Nanobody design against the addiction module toxin RelE

The target is the addiction module toxin RelE from an unclassified Candidatus Peregrinibacteria.

Target sequence: MYKIVITEHFKKQLKKLVKKDRFLKERVINTLNCFDKNQSIAIGRAIFKIRIQGLGKGKSGGYRLYIFLLEAEGILAPICIYSKNDIESISFDELADHFRLIKAELASLL

Starting nanobody, numbered sequentially along the chain: QVQLVESGGGLVQVGGSLRLSCVVSGSVSNLPLVGWYRQAPGKRREMVADILGSSPPTYAGSVKGRFTISRDNAKKTSYLQMNNVKPEDTGVYYCRLYLGGSYWGQGTQVTVSS

Here is the predicted structure of the unmutated complex.
Amino acid sequence: MYKIVITEHFKKQLKKLVKKDRFLKERVINTLNCFDKNQSIAIGRAIFKIRIQGLGKGKSGGYRLYIFLLEAEGILAPICIYSKNDIESISFDELADHFRLIKAELASLL
Amino acid sequence: QVQLVESGGGLVQVGGSLRLSCVVSGSVSNLPLVGWYRQAPGKRREMVADILGSSPPTYAGSVKGRFTISRDNAKKTSYLQMNNVKPEDTGVYYCRLYLGGSYWGQGTQVTVSS
């Protein structure tokens, strides 16, 4: 069981999306609570990408959630989230920027 | 009062190797987020590598496979092993410690010559 740490940087991202999807916060929290690294897609060292269902019933919409696992410390922290309705994908540079910002917050806990 | 002192800079031939060290002194029990940055003349300071906790290190694309960052918490020291150096690696290298705020060293010059 991991300690879930929600950084201020991630909260700001989530807040923007919750304006259009009132139950997104609940789905994100449930996803983090149910995280199983053995059933998740790793996209790098300690970084995982997870799909979150959107409001629509069809194929459109949905979200991508990137999470960071500090396994030895038992910490799970979301890096960033974006809506597939707004953009198709984020660049490696954009992900790296988000990652750098949440790392600074996480360092204060260690 | 936390102080960071870089060392190991100097002149190195293209394709050569150099090891930088950063010793952290003061009231510090560990190095929770330590990294190396560099600044070439006329350019912005850029991240080279860092380590957060026990996570795998993160590297800039331009140095991946050539540079290795490490940390020795007992010695309060971070190292940057620079292998197969290129002219583009020339610059001042800074150590950074994040501990409730950022602490920077004064920098150590690395000059890659042919």

All structures and changes in binding described here are computational predictions, and none has been checked by experiment.

1. The first variant makes the substitutions G53→R in CDR2 and L99→R in CDR3. G53 only grazes the target's E73 and L110, and L99 has no consistent contact. The variant is predicted to bind better and becomes the baseline. R53 forms a salt bridge with E73 and lies against L70 and L110, while R99 stays off the target. The binder's P56 also gains target A46, and its L52 loses L110. Arginine's long stem and charged tip suit an acid flanked by leucines, so R53 is the likelier contributor, though the substitutions are not separated.

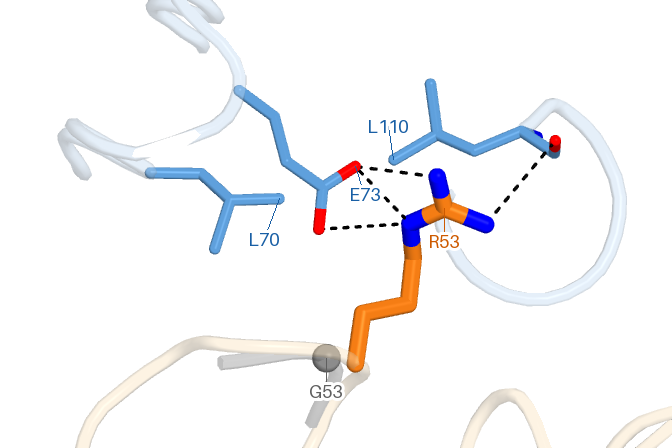
G53→R beside target L70, E73 and L110, with the old side chain gray, the new one orange and target residues blue. Dashes in these pictures mark polar contacts in a single prediction; the text goes by what most predictions agree on, which may be fewer bonds.

2. S55→L and P56→A change the CDR2 residues that rest on target F68 and on R45 and A46, respectively. This variant ranks far worse and is dropped. The model cannot place it reliably on the target. Leucine may crowd F68, or the loop may need proline's rigidity.

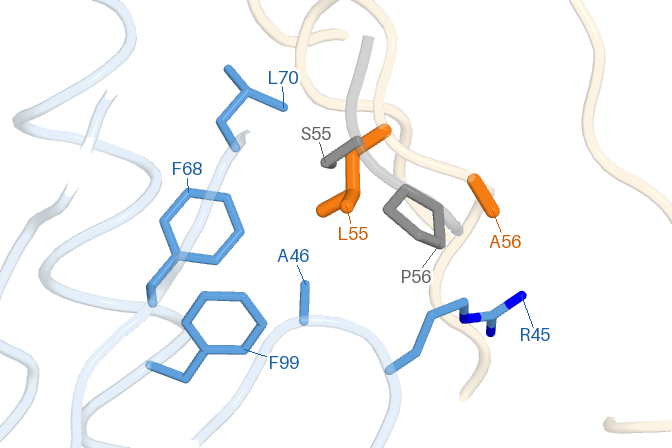
S55→L and P56→A with target R45, A46, F68, L70 and F99.

3. R53→K exchanges one positive side chain for another at the position that pairs with target E73 and touches L70 and L110. The predicted effect is negative, so arginine stays. Lysine still reaches E73 and L110 but loses the salt bridge and L70. Charge alone seems insufficient, perhaps because arginine's broad guanidinium group meets the carboxylate more readily.

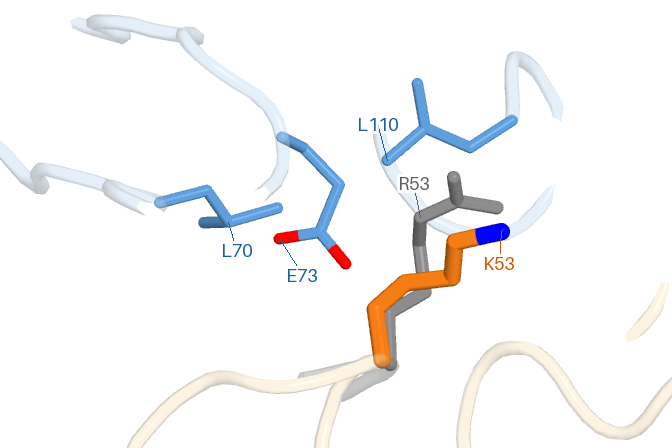
R53→K with target L70, E73 and L110.

4. P32→G removes a CDR1 side chain that touches target A107, and R53→V replaces the salt-bridge partner of target E73. By the model, the variant is less likely to bind, and it is set aside. G32 makes no lasting contact and V53 keeps only an uncharged contact with E73, although the binder's L52 picks up L70. Either loss could account for the result.

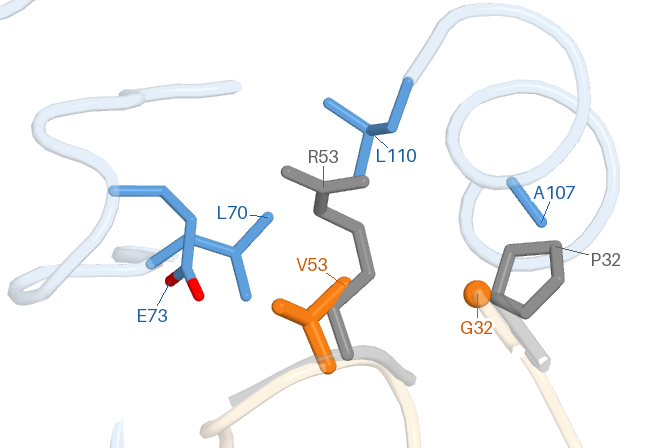
R53→V and P32→G with target L70, E73, A107 and L110.

5. L52→F alters the CDR2 residue seated among target F68, K103, L106 and A107. The variant ranks better and is the new baseline. F52 touches the same residues, so the gain probably comes from a larger, aromatic side chain filling this mostly nonpolar patch more fully. Elsewhere, binder L33 gains target A104, S54 sits closer against E73, and P56 loses A46.

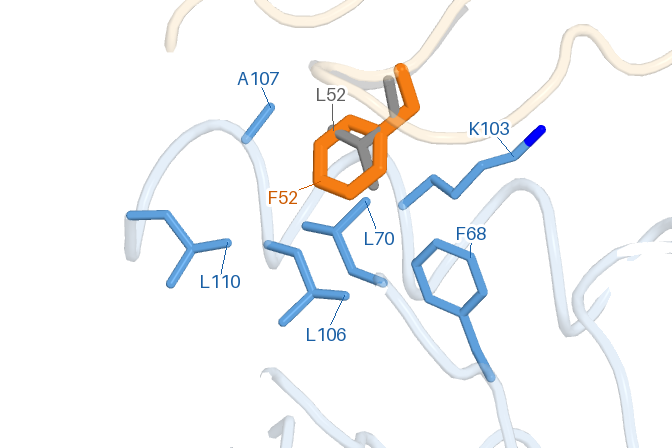
L52→F among target F68, L70, K103, L106, A107 and L110.

6. V34→I changes a CDR1 residue with no regular target contact, and Y98→D a CDR3 residue that touches target A104. Together they are predicted to bind better, and both join the baseline. I34 remains off the interface and D98 still touches A104, so the contacts explain neither the gain nor which substitution supplies it.

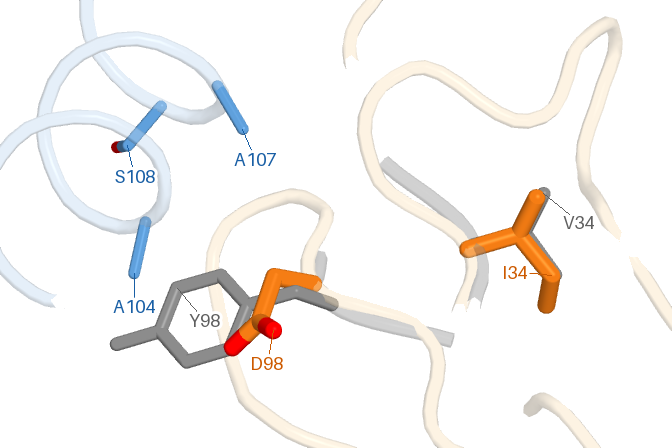
Y98→D and V34→I with target A104, A107 and S108.

7. R53→L is paired with G100→R in CDR3. R53 bridges to target E73 and touches L70 and L110, whereas G100 only brushes S108. The predicted effect is strongly negative, and neither is kept. L53 retains L70 and E73 without the salt bridge or L110, and binder F52 gains L70. The new arginine merely skims A107 and S108, making the lost charge pair the more likely cause.

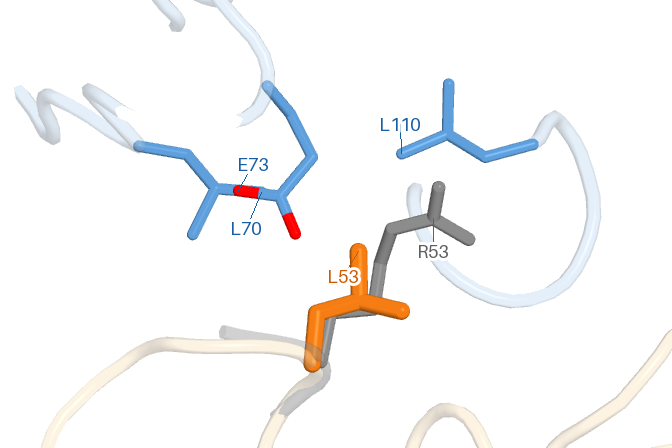
R53→L with target L70, E73 and L110.

8. N30→R, at a CDR1 position clear of the target, accompanies R53→L at the E73 salt bridge. The variant ranks much worse and is discarded. R30 finds no partner and L53 touches only target E73, which again points to position 53.

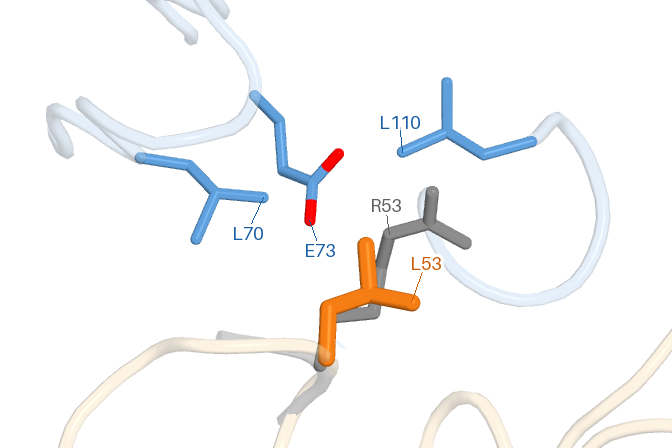
Target L70, E73 and L110 around the R53→L substitution.

9. P32→A trims the residue resting on target A107, while R53→L takes the charge away from the partner of target E73. Binding is predicted to be far worse, and the baseline stands. A32 has only glancing contact with A107 and L110, and L53 touches L70 and L110 but leaves E73. A new hydrogen bond from binder R99 to the L110 backbone apparently cannot compensate.

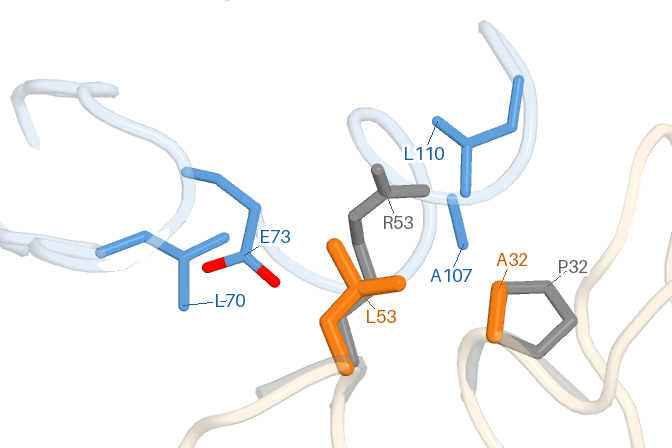
R53→L and P32→A with target L70, E73, A107 and L110.

10. S29→F changes a CDR1 residue that does not engage the target, and R53→L again replaces the arginine paired with target E73. The model rates this variant much less likely to bind, so it is dropped. F29 adds no contact, and L53 touches L70 and E73 with no salt bridge, the probable main loss. Binder F52 gains target L70, and D98 loses A104.

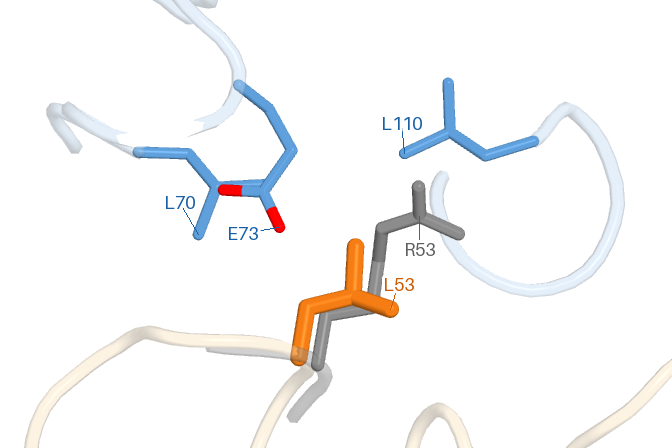
The R53→L site with target L70, E73 and L110.

11. R53→L is now made alone, replacing the side chain that spans target L70, E73 and L110. It ranks far worse, and R53 is retained. Leucine keeps L70 and E73 but loses L110 and the salt bridge, while binder L33 gains A107. This substitution is enough to explain variants 7 to 10, which therefore say little about their other changes. Nonpolar contact seems a poor replacement for pairing with E73.

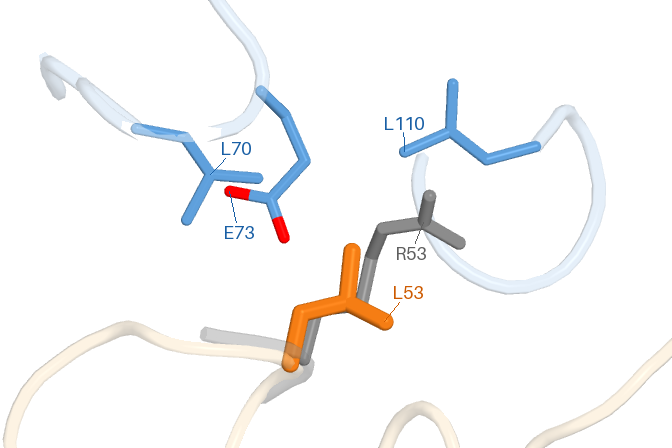
R53→L alone, beside target L70, E73 and L110.

12. F52→G removes the ring held among target F68, K103, L106 and A107, and D98→I changes the residue next to A104. The variant is predicted to bind far worse and is not kept. No dependable binding pose emerges. Emptying the nonpolar patch is the plausible cause, though I98 may contribute.

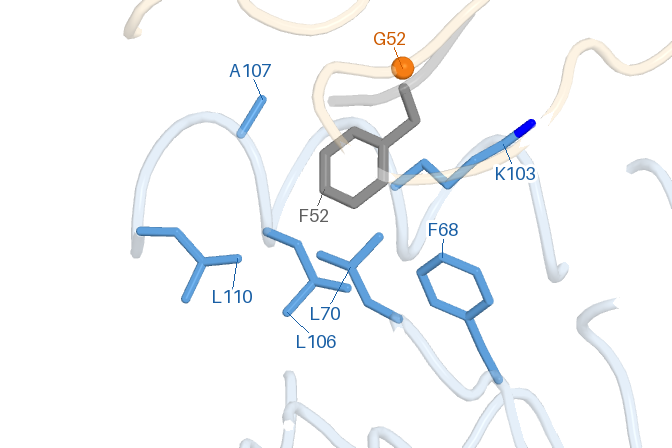
F52→G, superimposed on the baseline pose, with target F68, L70, K103, L106, A107 and L110.

13. R53→P and S54→Y replace the residues that hold target E73, R53 through its salt bridge and S54 through hydrogen bonds, including a backbone one. The predicted effect is severely negative, leaving the baseline as it is. The model finds no convincing placement. Proline cannot pair with the acid and may distort the loop, and tyrosine may be too large for serine's place.

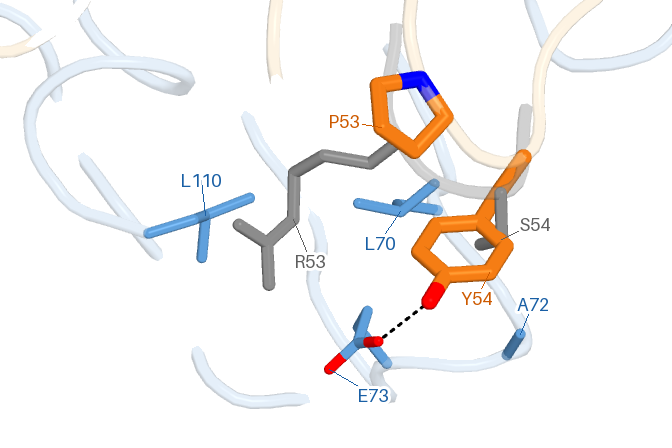
S54→Y and R53→P with target L70, A72, E73 and L110.

14. G100→R is made by itself, at the CDR3 position that brushes target S108. The ranking is essentially unchanged, and glycine stays. Arginine also just skims S108, suggesting that this position is peripheral and that R53→L drove the loss in variant 7.

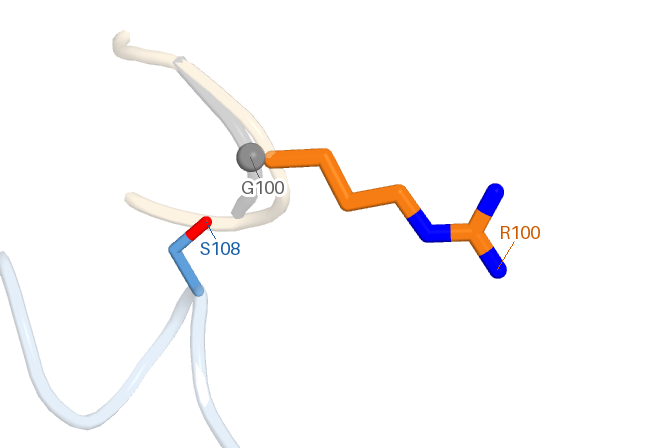
G100→R beside target S108.

15. L33→W enlarges a CDR1 residue lying against target K103 and A104, and T58→M replaces a CDR2 residue that hydrogen bonds to K103. The variant is far less likely to bind, by the model, and is discarded. W33 keeps the old contacts and adds target R100, while M58 gives up the hydrogen bond and touches F99. Binder F52 gains L70 and D98 loses A104. The lost bond, crowding by tryptophan, or both may outweigh the added contact.

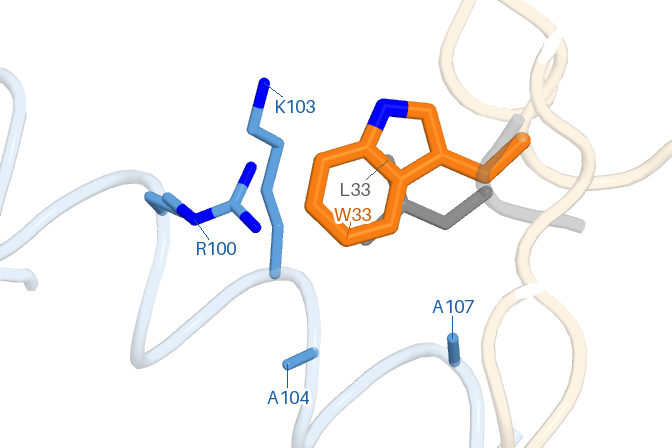
L33→W with target R100, K103, A104 and A107.

16. S55→N changes the serine against target F68, and G100→L the glycine near S108. This pair ranks far worse and is not carried forward. Its position on the target is too uncertain to read contacts from. Since position 100 tolerated arginine, suspicion falls on N55, although L100 is not tested alone.

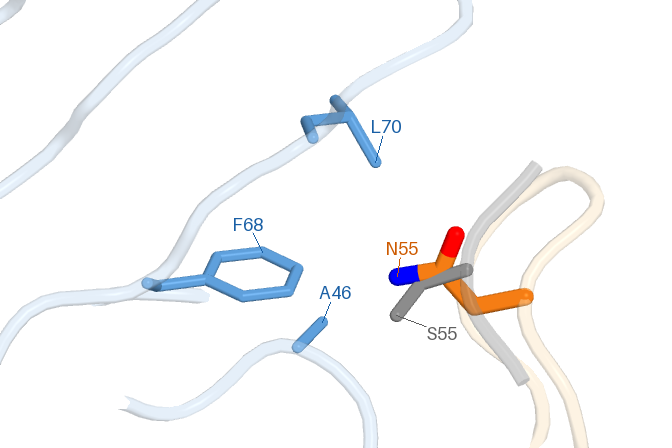
S55→N with target A46, F68 and L70.

17. F52→Y adds a hydroxyl to the ring among target F68, K103, L106 and A107, and S55→D puts a charge on the residue touching F68. Predicted binding is much worse, so the baseline holds. The model yields no trustworthy complex. Either substitution could force a strongly polar group against a nonpolar surface.

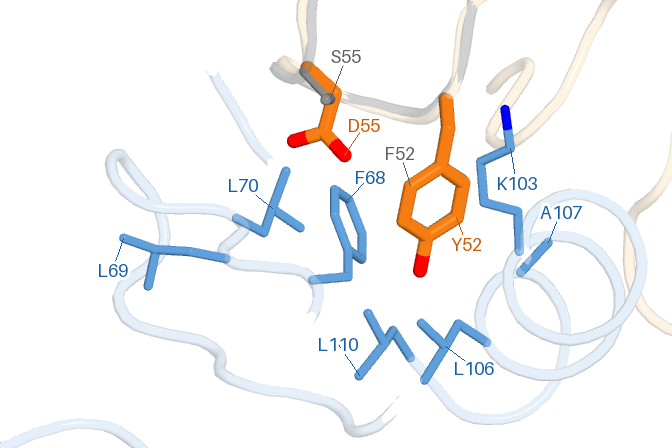
F52→Y and S55→D, superimposed on the baseline pose, with target F68, L69, L70, K103, L106, A107 and L110.

18. S54→Q lengthens the residue that hydrogen bonds to target E73. The predicted effect is negative, and serine stays. Q54 loses those bonds and only lightly touches L70, A72 and E73. Glutamine can donate hydrogen bonds too, so serine's short reach is probably what fits here.

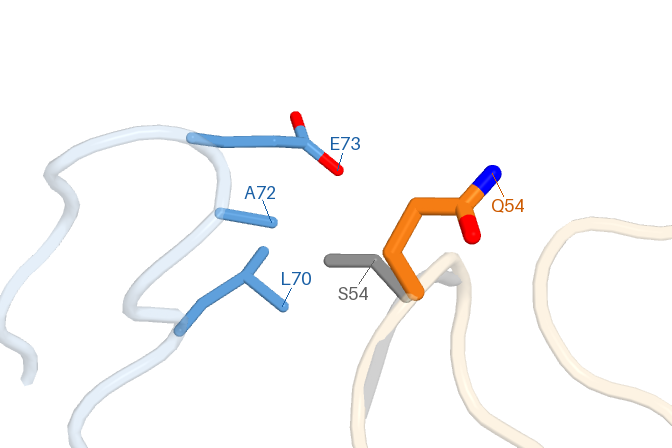
S54→Q with target L70, A72 and E73.

19. R53→L, at the salt bridge to target E73, is combined with D98→F beside target A104. The variant ranks far worse and is dropped. L53 touches L70 and E73 without a charge pair, and F98 still touches A104. Binder L33 gains A107 and F52 gains L70. R53→L alone fares similarly, so F98 offers no rescue and its own effect is unclear.

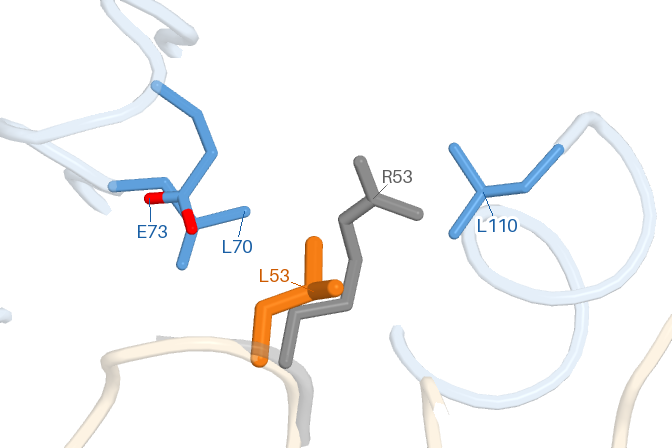
R53→L and neighboring target residues L70, E73 and L110.

The best design overall is variant 6, carrying V34→I, L52→F, G53→R, Y98→D and L99→R. It is predicted to bind far better than the starting nanobody, and the model is confident in its interface.

Final sequence: QVQLVESGGGLVQVGGSLRLSCVVSGSVSNLPLIGWYRQAPGKRREMVADIFRSSPPTYAGSVKGRFTISRDNAKKTSYLQMNNVKPEDTGVYYCRLDRGGSYWGQGTQVTVSS

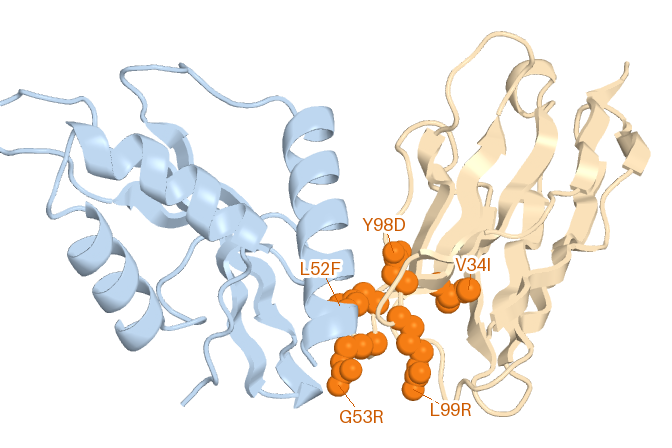
The whole final complex, with the target pale blue, the binder pale orange and side chains that differ from the start as orange spheres.

The predictions favor a binder that grips this target mainly through CDR2. Target E73 is best served by arginine at binder position 53, which makes a salt bridge while touching L70 and L110, and by serine at 54 for hydrogen bonds. Lysine or leucine at 53 and glutamine at 54 each rank worse alone. The patch formed by target F68, L106, A107 and K103 favors a large nonpolar side chain at 52, with phenylalanine ahead of leucine.

Around this core, the favored design gives target K103 a salt bridge from binder D50, which was never varied, and a hydrogen bond from T58. Binder S55 and P56 rest on target F68 and R45. Binder P32, L33, D98 and framework Y37 cover the target helix bearing R100, K103, A104 and A107.

The model also argues for keeping position 55 small, since every variant with a larger residue there lacks a reliable pose, although each carries a second substitution. Glycine or tyrosine at 52 and the pairing of W33 with M58 look unfavorable with the same caveat. Larger side chains at binder positions 29, 30 and 100 find no firm contact. Above all, the predictions advise against trading the polar bonds to E73 for nonpolar bulk.